# Nanobody mutations at the interface with a Lachnospiraceae core-binding domain protein

The target was the core-binding (CB) domain-containing protein from Lachnospiraceae.

Target sequence: MNNTQIPIDELYDQLTLILQEEKYAKSTIQLYQEHVKRIKKFMLANNITDYSSSVADQYYKKEVESRDYNYTTKRFFRTVIRRCCGILKL

Starting nanobody, numbered sequentially: QVQLVESGGGLVQAEGSLRLSCLVSGDISSISILGWYRQAPGKQREFVARIFSSGTTQYADSVRGRFTISKDNSKKTLYLQMGSLQPEDTAVYYCRLTSLSDYWGQGTQVTVSS

The two are predicted to dock like this:
């Protein structure tokens, strides 16, 4: 089932479950969870209630792309965002 | 530390009903996934139902429409209401709590006679 949007706490839960099922290390799961919390903070500050591909683009442009992060760090943020958007298409 | 204790299993006739409970003790994150799994003799453990922290529920196709998952946060208890039970529902049922860490209960036996 393809969803256009999802509550951020449900996204957090589903991502956690997927990473547990894929046997990711606890420390890696925690890094993903912290990034979803950053997205949640951005959404709250902008009065956005549901996560969507559009929200992901806004977040990335405002909080990641515009900042002085190195390539490896930006790549990780994109990876997390792609995993989150993949949950929308489930 | 989290502990999960299942109860409510037993012997029931086909087409009967049974309600399982899972008492969750310890420090529980507000963002946790609670679920039920089952394992029949000689088979791999399989998903039955889960409830996300959002309240959204998911069910295995084999139980959709017959089983209902719910929780009572004030009692720290997860429930599985099982209706229209069939012999193929016979299994040990396990409660699971998923957060950063993954926790399982010891299981409760459900046996459905024809």
């Amino acid at each position: 089932m393809n969803n256009t949007q999802i509550p951020i706490d449900e996204l957090y839960d589903q991502l956690t479950l997927i990473l547990q099922e894929e046997k990711y290390a606890k420390s890696t799961i925690q890094l993903y969870q912290e990034h979803v919390k950053r997205i949640k903070k951005f959404m709250l500050a902008n009065n956005i209630t549901d996560y969507s591909s559009s929200v992901a683009d806004q977040y990335y442009k405002k909080e990641v792309e515009s900042r002085d992060y190195n390539y490896t760090t930006k790549r990780f943020f994109r990876t997390v965002i792609r995993r989150c958007c993949g949950i929308l298409k489930l | 530390q989290v502990q999960l204790v299942e109860s409510g299993g037993g012997l029931v006739q086909a087409e009967g009903s049974l309600r399982l409970s899972c008492l969750v003790s310890g420090d529980i994150s507000s963002i946790s996934i609670l679920g039920w799994y089952r394992q029949a003799p000689g088979k791999q453990r399989e998903f039955v139902a889960r409830i996300f922290s959002s309240g959204t529920t998911q069910y295995a196709d084999s139980v959709r429409g017959r089983f209902t998952i719910s929780k009572d946060n004030s009692k720290k208890t997860l429930y599985l209401q099982m209706g229209s039970l069939q012999p193929e529902d016979t299994a040990v049922y396990y409660c699971r709590l998923t957060s950063l860490s993954d926790y399982w209960g010891q299981g409760t036996q459900v046996t459905v006679s024809s």

All structures and binding effects here are computed predictions, not measurements, and may be mistaken.

## Contacts with the target's acidic residues

The first variant was I33V/T56K/R96K. Binder Ile33 in CDR1 had packed against target Asp13 and Leu17, Thr56 in CDR2 had hydrogen-bonded to target Glu10, and Arg96 in CDR3 had formed a salt bridge with target Glu21. The variant ranked lower than the starting design. It had no reliable pose, and no single mutation could be blamed.

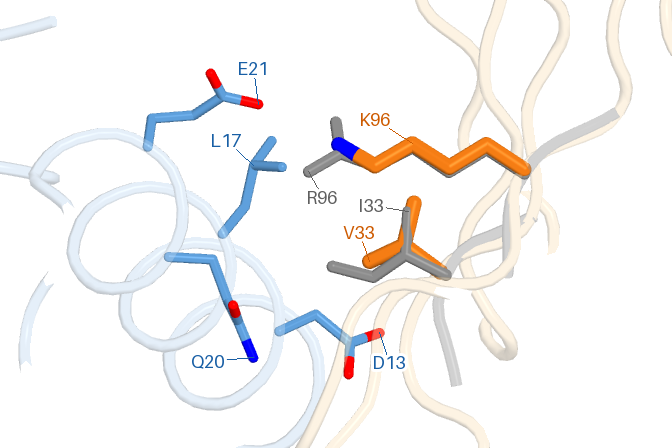
I33V and R96K overlaid on the earlier pose near target Asp13, Leu17 and Glu21, with old side chains gray, new ones orange and target residues blue. Dashes in these pictures mark polar contacts in a single prediction; the description keeps to bonds found in a majority of the models.

F52R/S54Y/R96V replaced the same arginine and two CDR2 residues: Phe52, which lay against target Asp13 and Gln14, and Ser54, which hydrogen-bonded to target Glu10. This combination also scored below the start. Its placement was uncertain, although valine could not have kept the salt bridge.

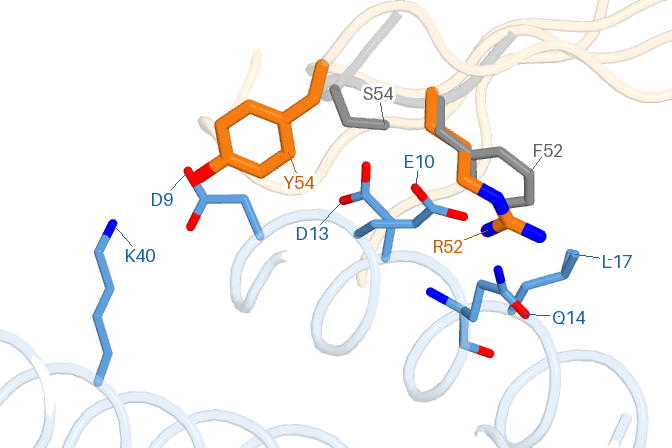
F52R and S54Y overlaid on the earlier pose near target Glu10, Asp13 and Gln14.

## CDR3 and its surroundings

T98V altered a CDR3 threonine that only grazed target Thr16, Leu17 and Gln20. It was predicted to boost binding and became the best design so far. Val98 packed against all three residues. Valine resembles threonine in shape but has a methyl in place of the hydroxyl, which probably suited the nonpolar surface around target Leu17.

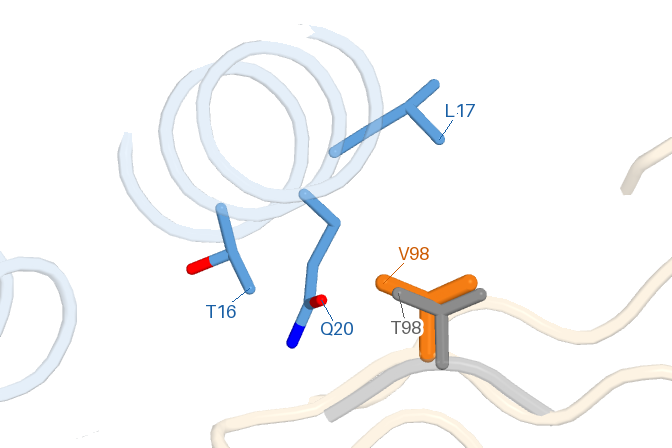
T98V beside target Thr16, Leu17 and Gln20.

L100W was made on this new background. Binder Leu100 had rested on target Lys26, Ile29 and Gln30, with a backbone hydrogen bond to target Gln20. The variant ranked lower and could not be placed with confidence. The indole ring may have been too bulky for the site.

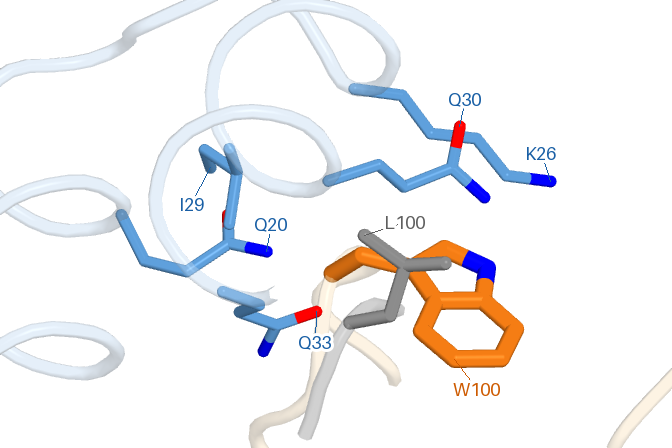
L100W near target Gln20, Lys26, Ile29 and Gln30.

R50Y/R96I/S101H changed Arg50 in CDR2, which packed on target Leu17, the salt-bridging Arg96, and Ser101 in CDR3, which hydrogen-bonded to target Lys26. It scored far below the best design so far. No dependable complex emerged, but losing two positive charges opposite an acidic helix was a plausible cause.

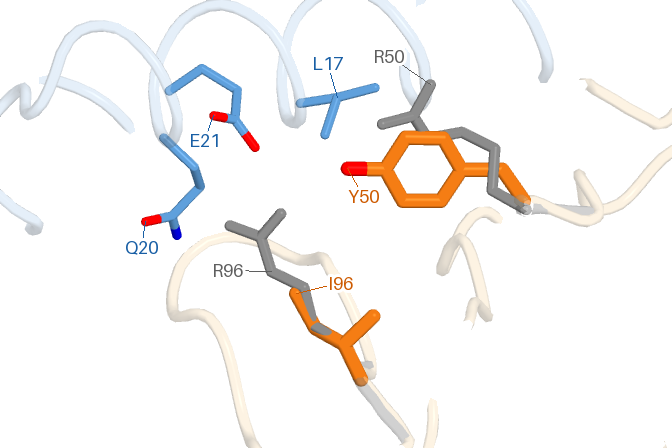
R50Y and R96I overlaid on the earlier pose near target Leu17, Gln20 and Glu21.

## CDR1 and CDR2 along the target helix

In I31F/I33L/S54Y, the original binder residues had touched target Tyr12 (Ile31), Asp13 and Leu17 (Ile33), and Glu10 (Ser54). The set was predicted to diminish binding sharply. The pose was unresolved, so crowding by the two added rings was only a possibility.

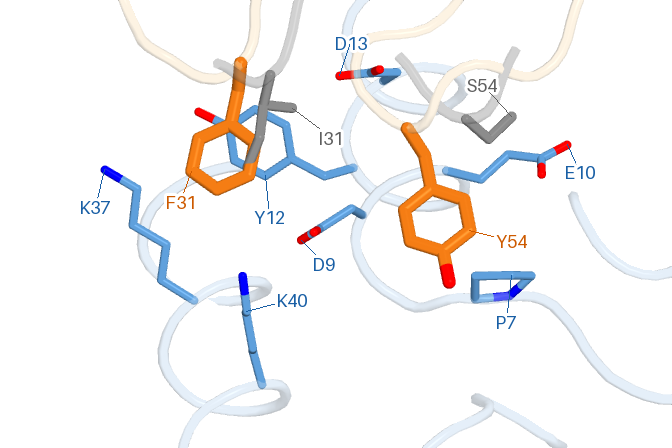
I31F and S54Y near target Glu10, Tyr12 and Asp13.

F52N exchanged the ring lying on target Asp13 and Gln14 for a small amide. It ranked far lower, with no trustworthy binding geometry. Asparagine probably could not supply the broad packing surface of the ring.

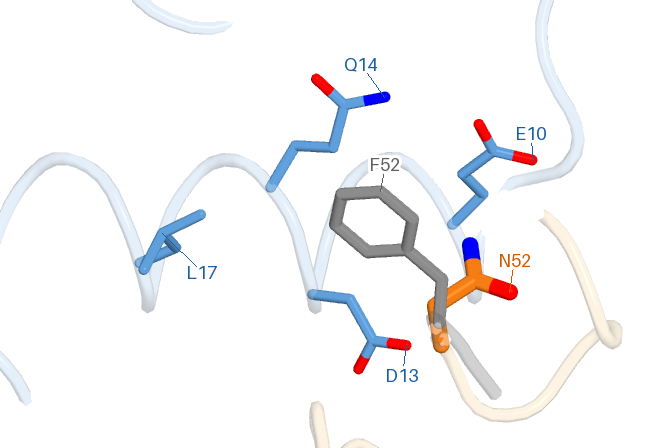
F52N overlaid on the earlier pose near target Asp13, Gln14 and Leu17.

S53I targeted a CDR2 serine that hydrogen-bonded to target Asp13 through both its backbone and its side chain. The result scored far below the best design so far, and its position on the target was unclear. Isoleucine lacks the hydroxyl and would put a branched hydrocarbon beside a carboxylate, a likely mismatch.

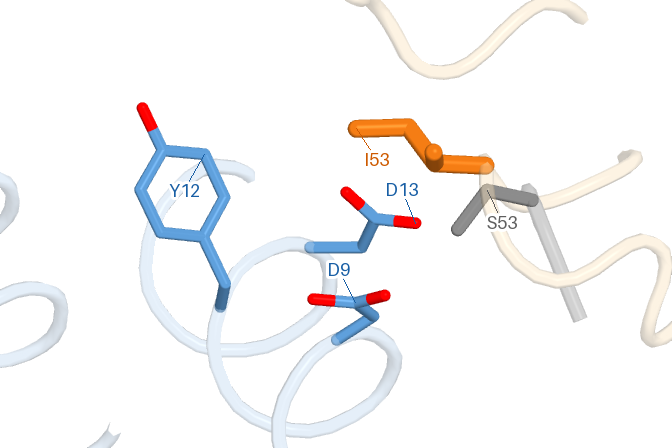
S53I beside target Asp9, Tyr12 and Asp13.

F52K placed a positive charge where the binder's ring had met target Asp13 and Gln14. Predicted binding diminished greatly, and no pose was well supported. Even beside an acidic residue, a flexible charged chain apparently could not replace the flat ring.

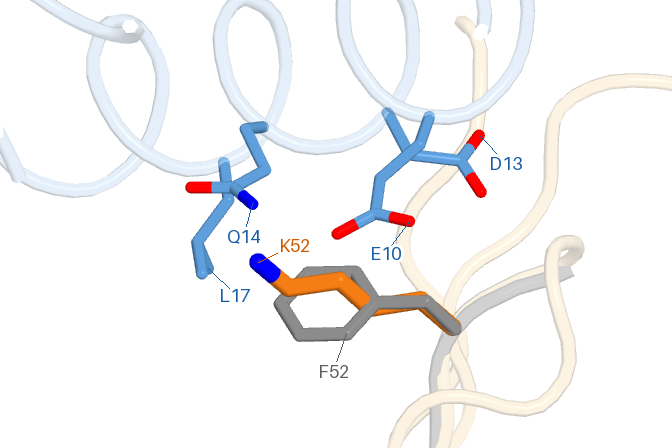
F52K overlaid on the earlier pose near target Glu10, Asp13 and Gln14.

R50K/T56V/D102E made three conservative exchanges. Binder Arg50 had contacted target Leu17, Thr56 had hydrogen-bonded to target Glu10, and Asp102 in CDR3 had just brushed target Gln20. Together the mutations ranked far lower and left the docking uncertain. Valine could not make the threonine's hydrogen bond, though that loss was not tested alone.

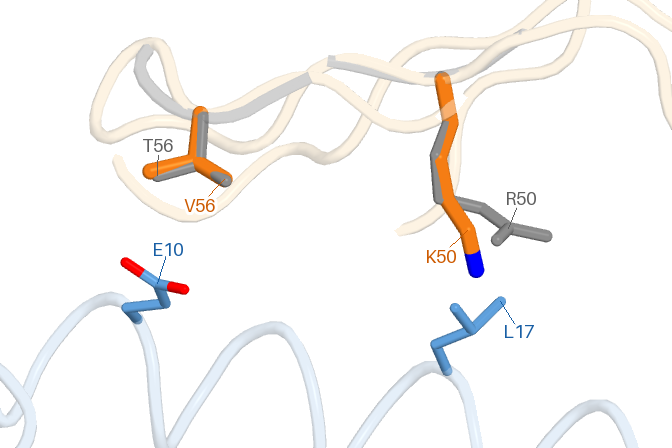
R50K and T56V overlaid on the earlier pose near target Glu10 and Leu17.

F52H/S54H/V98T put histidines at the binder positions facing target Asp13 and Gln14 (Phe52) and Glu10 (Ser54), and reverted the valine that packed on target Thr16, Leu17 and Gln20. The variant scored far below the best design so far and lacked a credible pose. Undoing T98V presumably contributed, while the share due to the histidines was unknown.

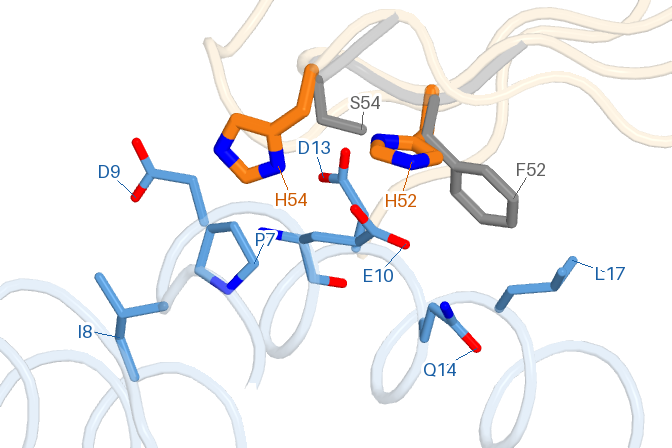
F52H and S54H overlaid on the earlier pose near target Glu10, Asp13 and Gln14.

## The ends of CDR3 and the CDR1 loop

R96K, now made alone, kept the charge of the binder residue paired with target Glu21. It ranked far lower, and no reliable interface was obtained. Charge alone was evidently insufficient, so the reach and two-pronged hydrogen bonding of arginine's guanidinium group probably mattered.

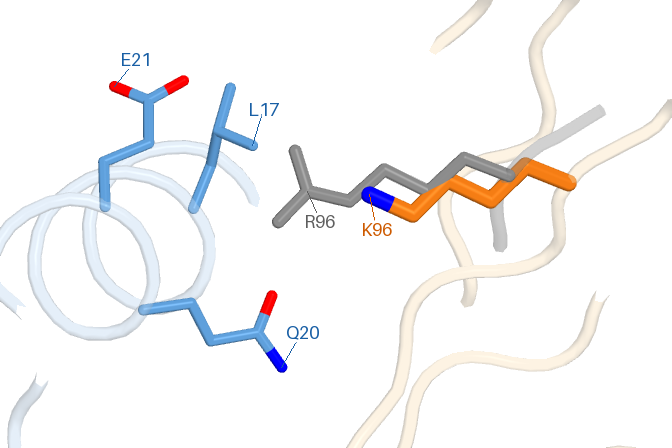
R96K near target Leu17, Gln20 and Glu21.

I31F/S32Y/D102T changed binder Ile31, which lay on target Tyr12, and Ser32 and Asp102, which had only marginal contact with target Asp13 and Gln20, respectively. The combination was predicted to diminish binding greatly. With the pose in doubt, contacts offered no explanation, although two adjacent rings may have overfilled CDR1.

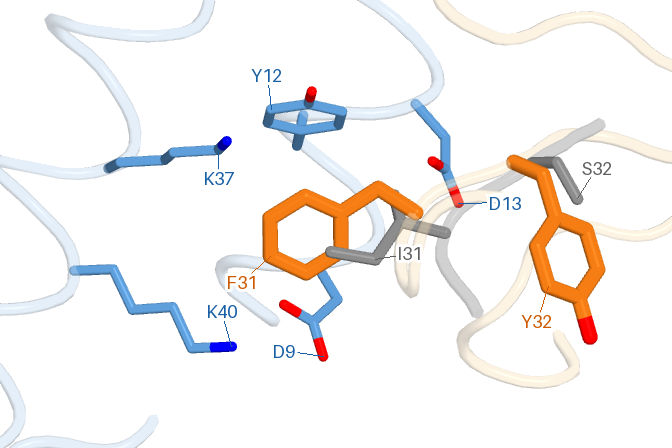
I31F and S32Y near target Asp9, Tyr12 and Asp13.

R96D reversed the binder charge opposite target Glu21. It scored far below the best design so far and had no well-defined placement. Aspartate would both break the salt bridge and face a like charge, consistent with a need for arginine here.

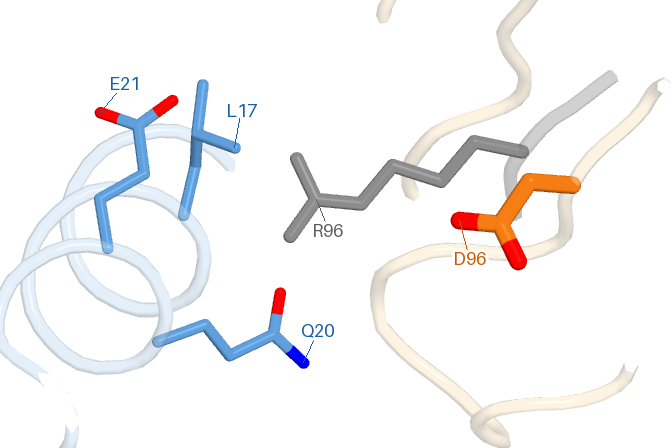
R96D near target Leu17, Gln20 and Glu21.

## The loops around target Asp13

I33V, on its own, trimmed one carbon from the CDR1 side chain that packed against target Asp13 and Leu17. It ranked far higher and was carried forward alongside T98V. Val33 retained only the Leu17 contact, while binder Ser32 gained a hydrogen bond to target Asp13 and packed on Asp13 and Thr16. Binder Ile31 lost contact with target Tyr12, and Ser53 lost both hydrogen bonds to Asp13.

The smaller side chain may have let CDR1 settle differently on the helix, but these mixed changes did not fully explain so large a gain. The result suggested that the first variant had been held back by its other mutations.

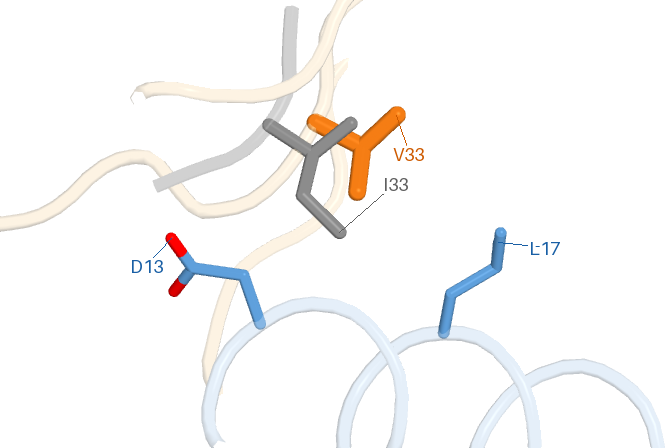
I33V beside target Asp13 and Leu17.

S32N/F52Y/L100A followed. Binder Ser32 was by then engaged with target Asp13 and Thr16, and Phe52 with Asp13, Gln14 and Leu17. Leu100 still lay on target Lys26, Ile29 and Gln30. The variant scored above the best design so far and replaced it.

Binder Asn32 hydrogen-bonded to target Asp13 and Gln33 and packed on Tyr12, Asp13 and Thr16. Tyr52 kept a ring against target Asp13 and Gln14. Ala100 packed only on target Gln30 but preserved the backbone bond to Gln20. Binder Ser53 recovered both bonds to target Asp13, and Val33 touched that residue again. The wider polar network may have driven the gain, but none of the three mutations was isolated.

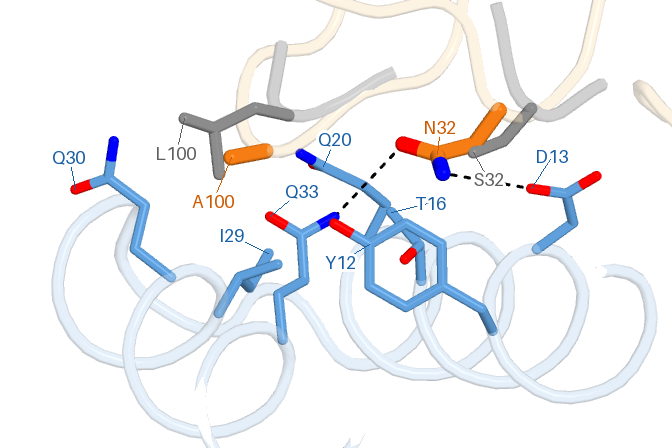
S32N and L100A near target Tyr12, Asp13, Gln20, Gln30 and Gln33.

Y52V/S54E/S101N replaced the ring on target Asp13 and Gln14, a serine now only skimming target Glu10 and Asp13, and the serine bonded to target Lys26. It ranked far lower, without a convincing pose. Losing the ring and adding a negative charge near acidic target residues were both plausible causes.

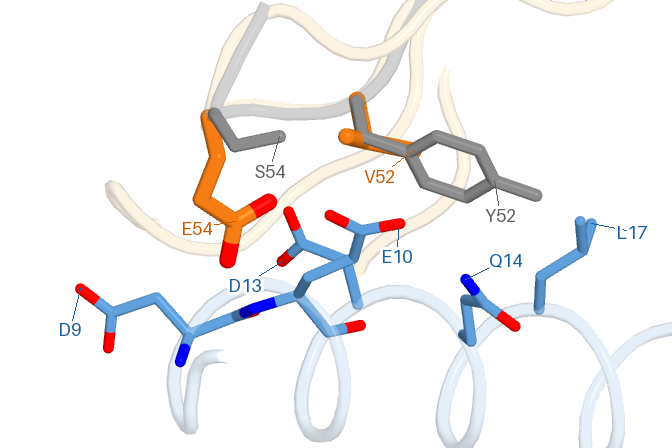
Y52V and S54E overlaid on the earlier pose near target Glu10, Asp13 and Gln14.

## The complete interface

The best design overall carried S32N/I33V/F52Y/T98V/L100A. It ranked far higher than the start, and its interface was predicted with confidence.

Final sequence: QVQLVESGGGLVQAEGSLRLSCLVSGDISSINVLGWYRQAPGKQREFVARIYSSGTTQYADSVRGRFTISKDNSKKTLYLQMGSLQPEDTAVYYCRLVSASDYWGQGTQVTVSS

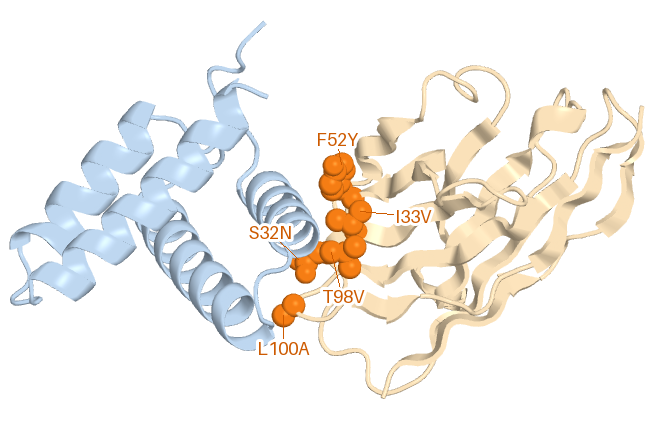
The final complex, with the target pale blue, the binder pale orange and side chains that differ from the start as orange spheres.

The predictions favored a binder that followed the target helix from Glu10 to Glu21, pairing its acidic groups with hydrogen-bond donors and covering Leu17. Single mutations supported valine at binder positions 33 and 98, serine at 53 facing target Asp13, and arginine at 96 opposite target Glu21. Position 52 favored phenylalanine or tyrosine against target Asp13 and Gln14.

Binder Asn32 and Ala100 were supported only as part of a set. Arg50 on target Leu17, Thr56 at target Glu10 and Ser101 at target Lys26 were retained but never tested singly, and the backbone of binder residues 99 and 100 held target Gln20.

The predictions disfavored lysine or aspartate at binder position 96, asparagine or lysine at 52, isoleucine at 53 and tryptophan at 100. Larger side chains at 31 and 54 appeared only in lower-ranking combinations, so the case against them was weaker.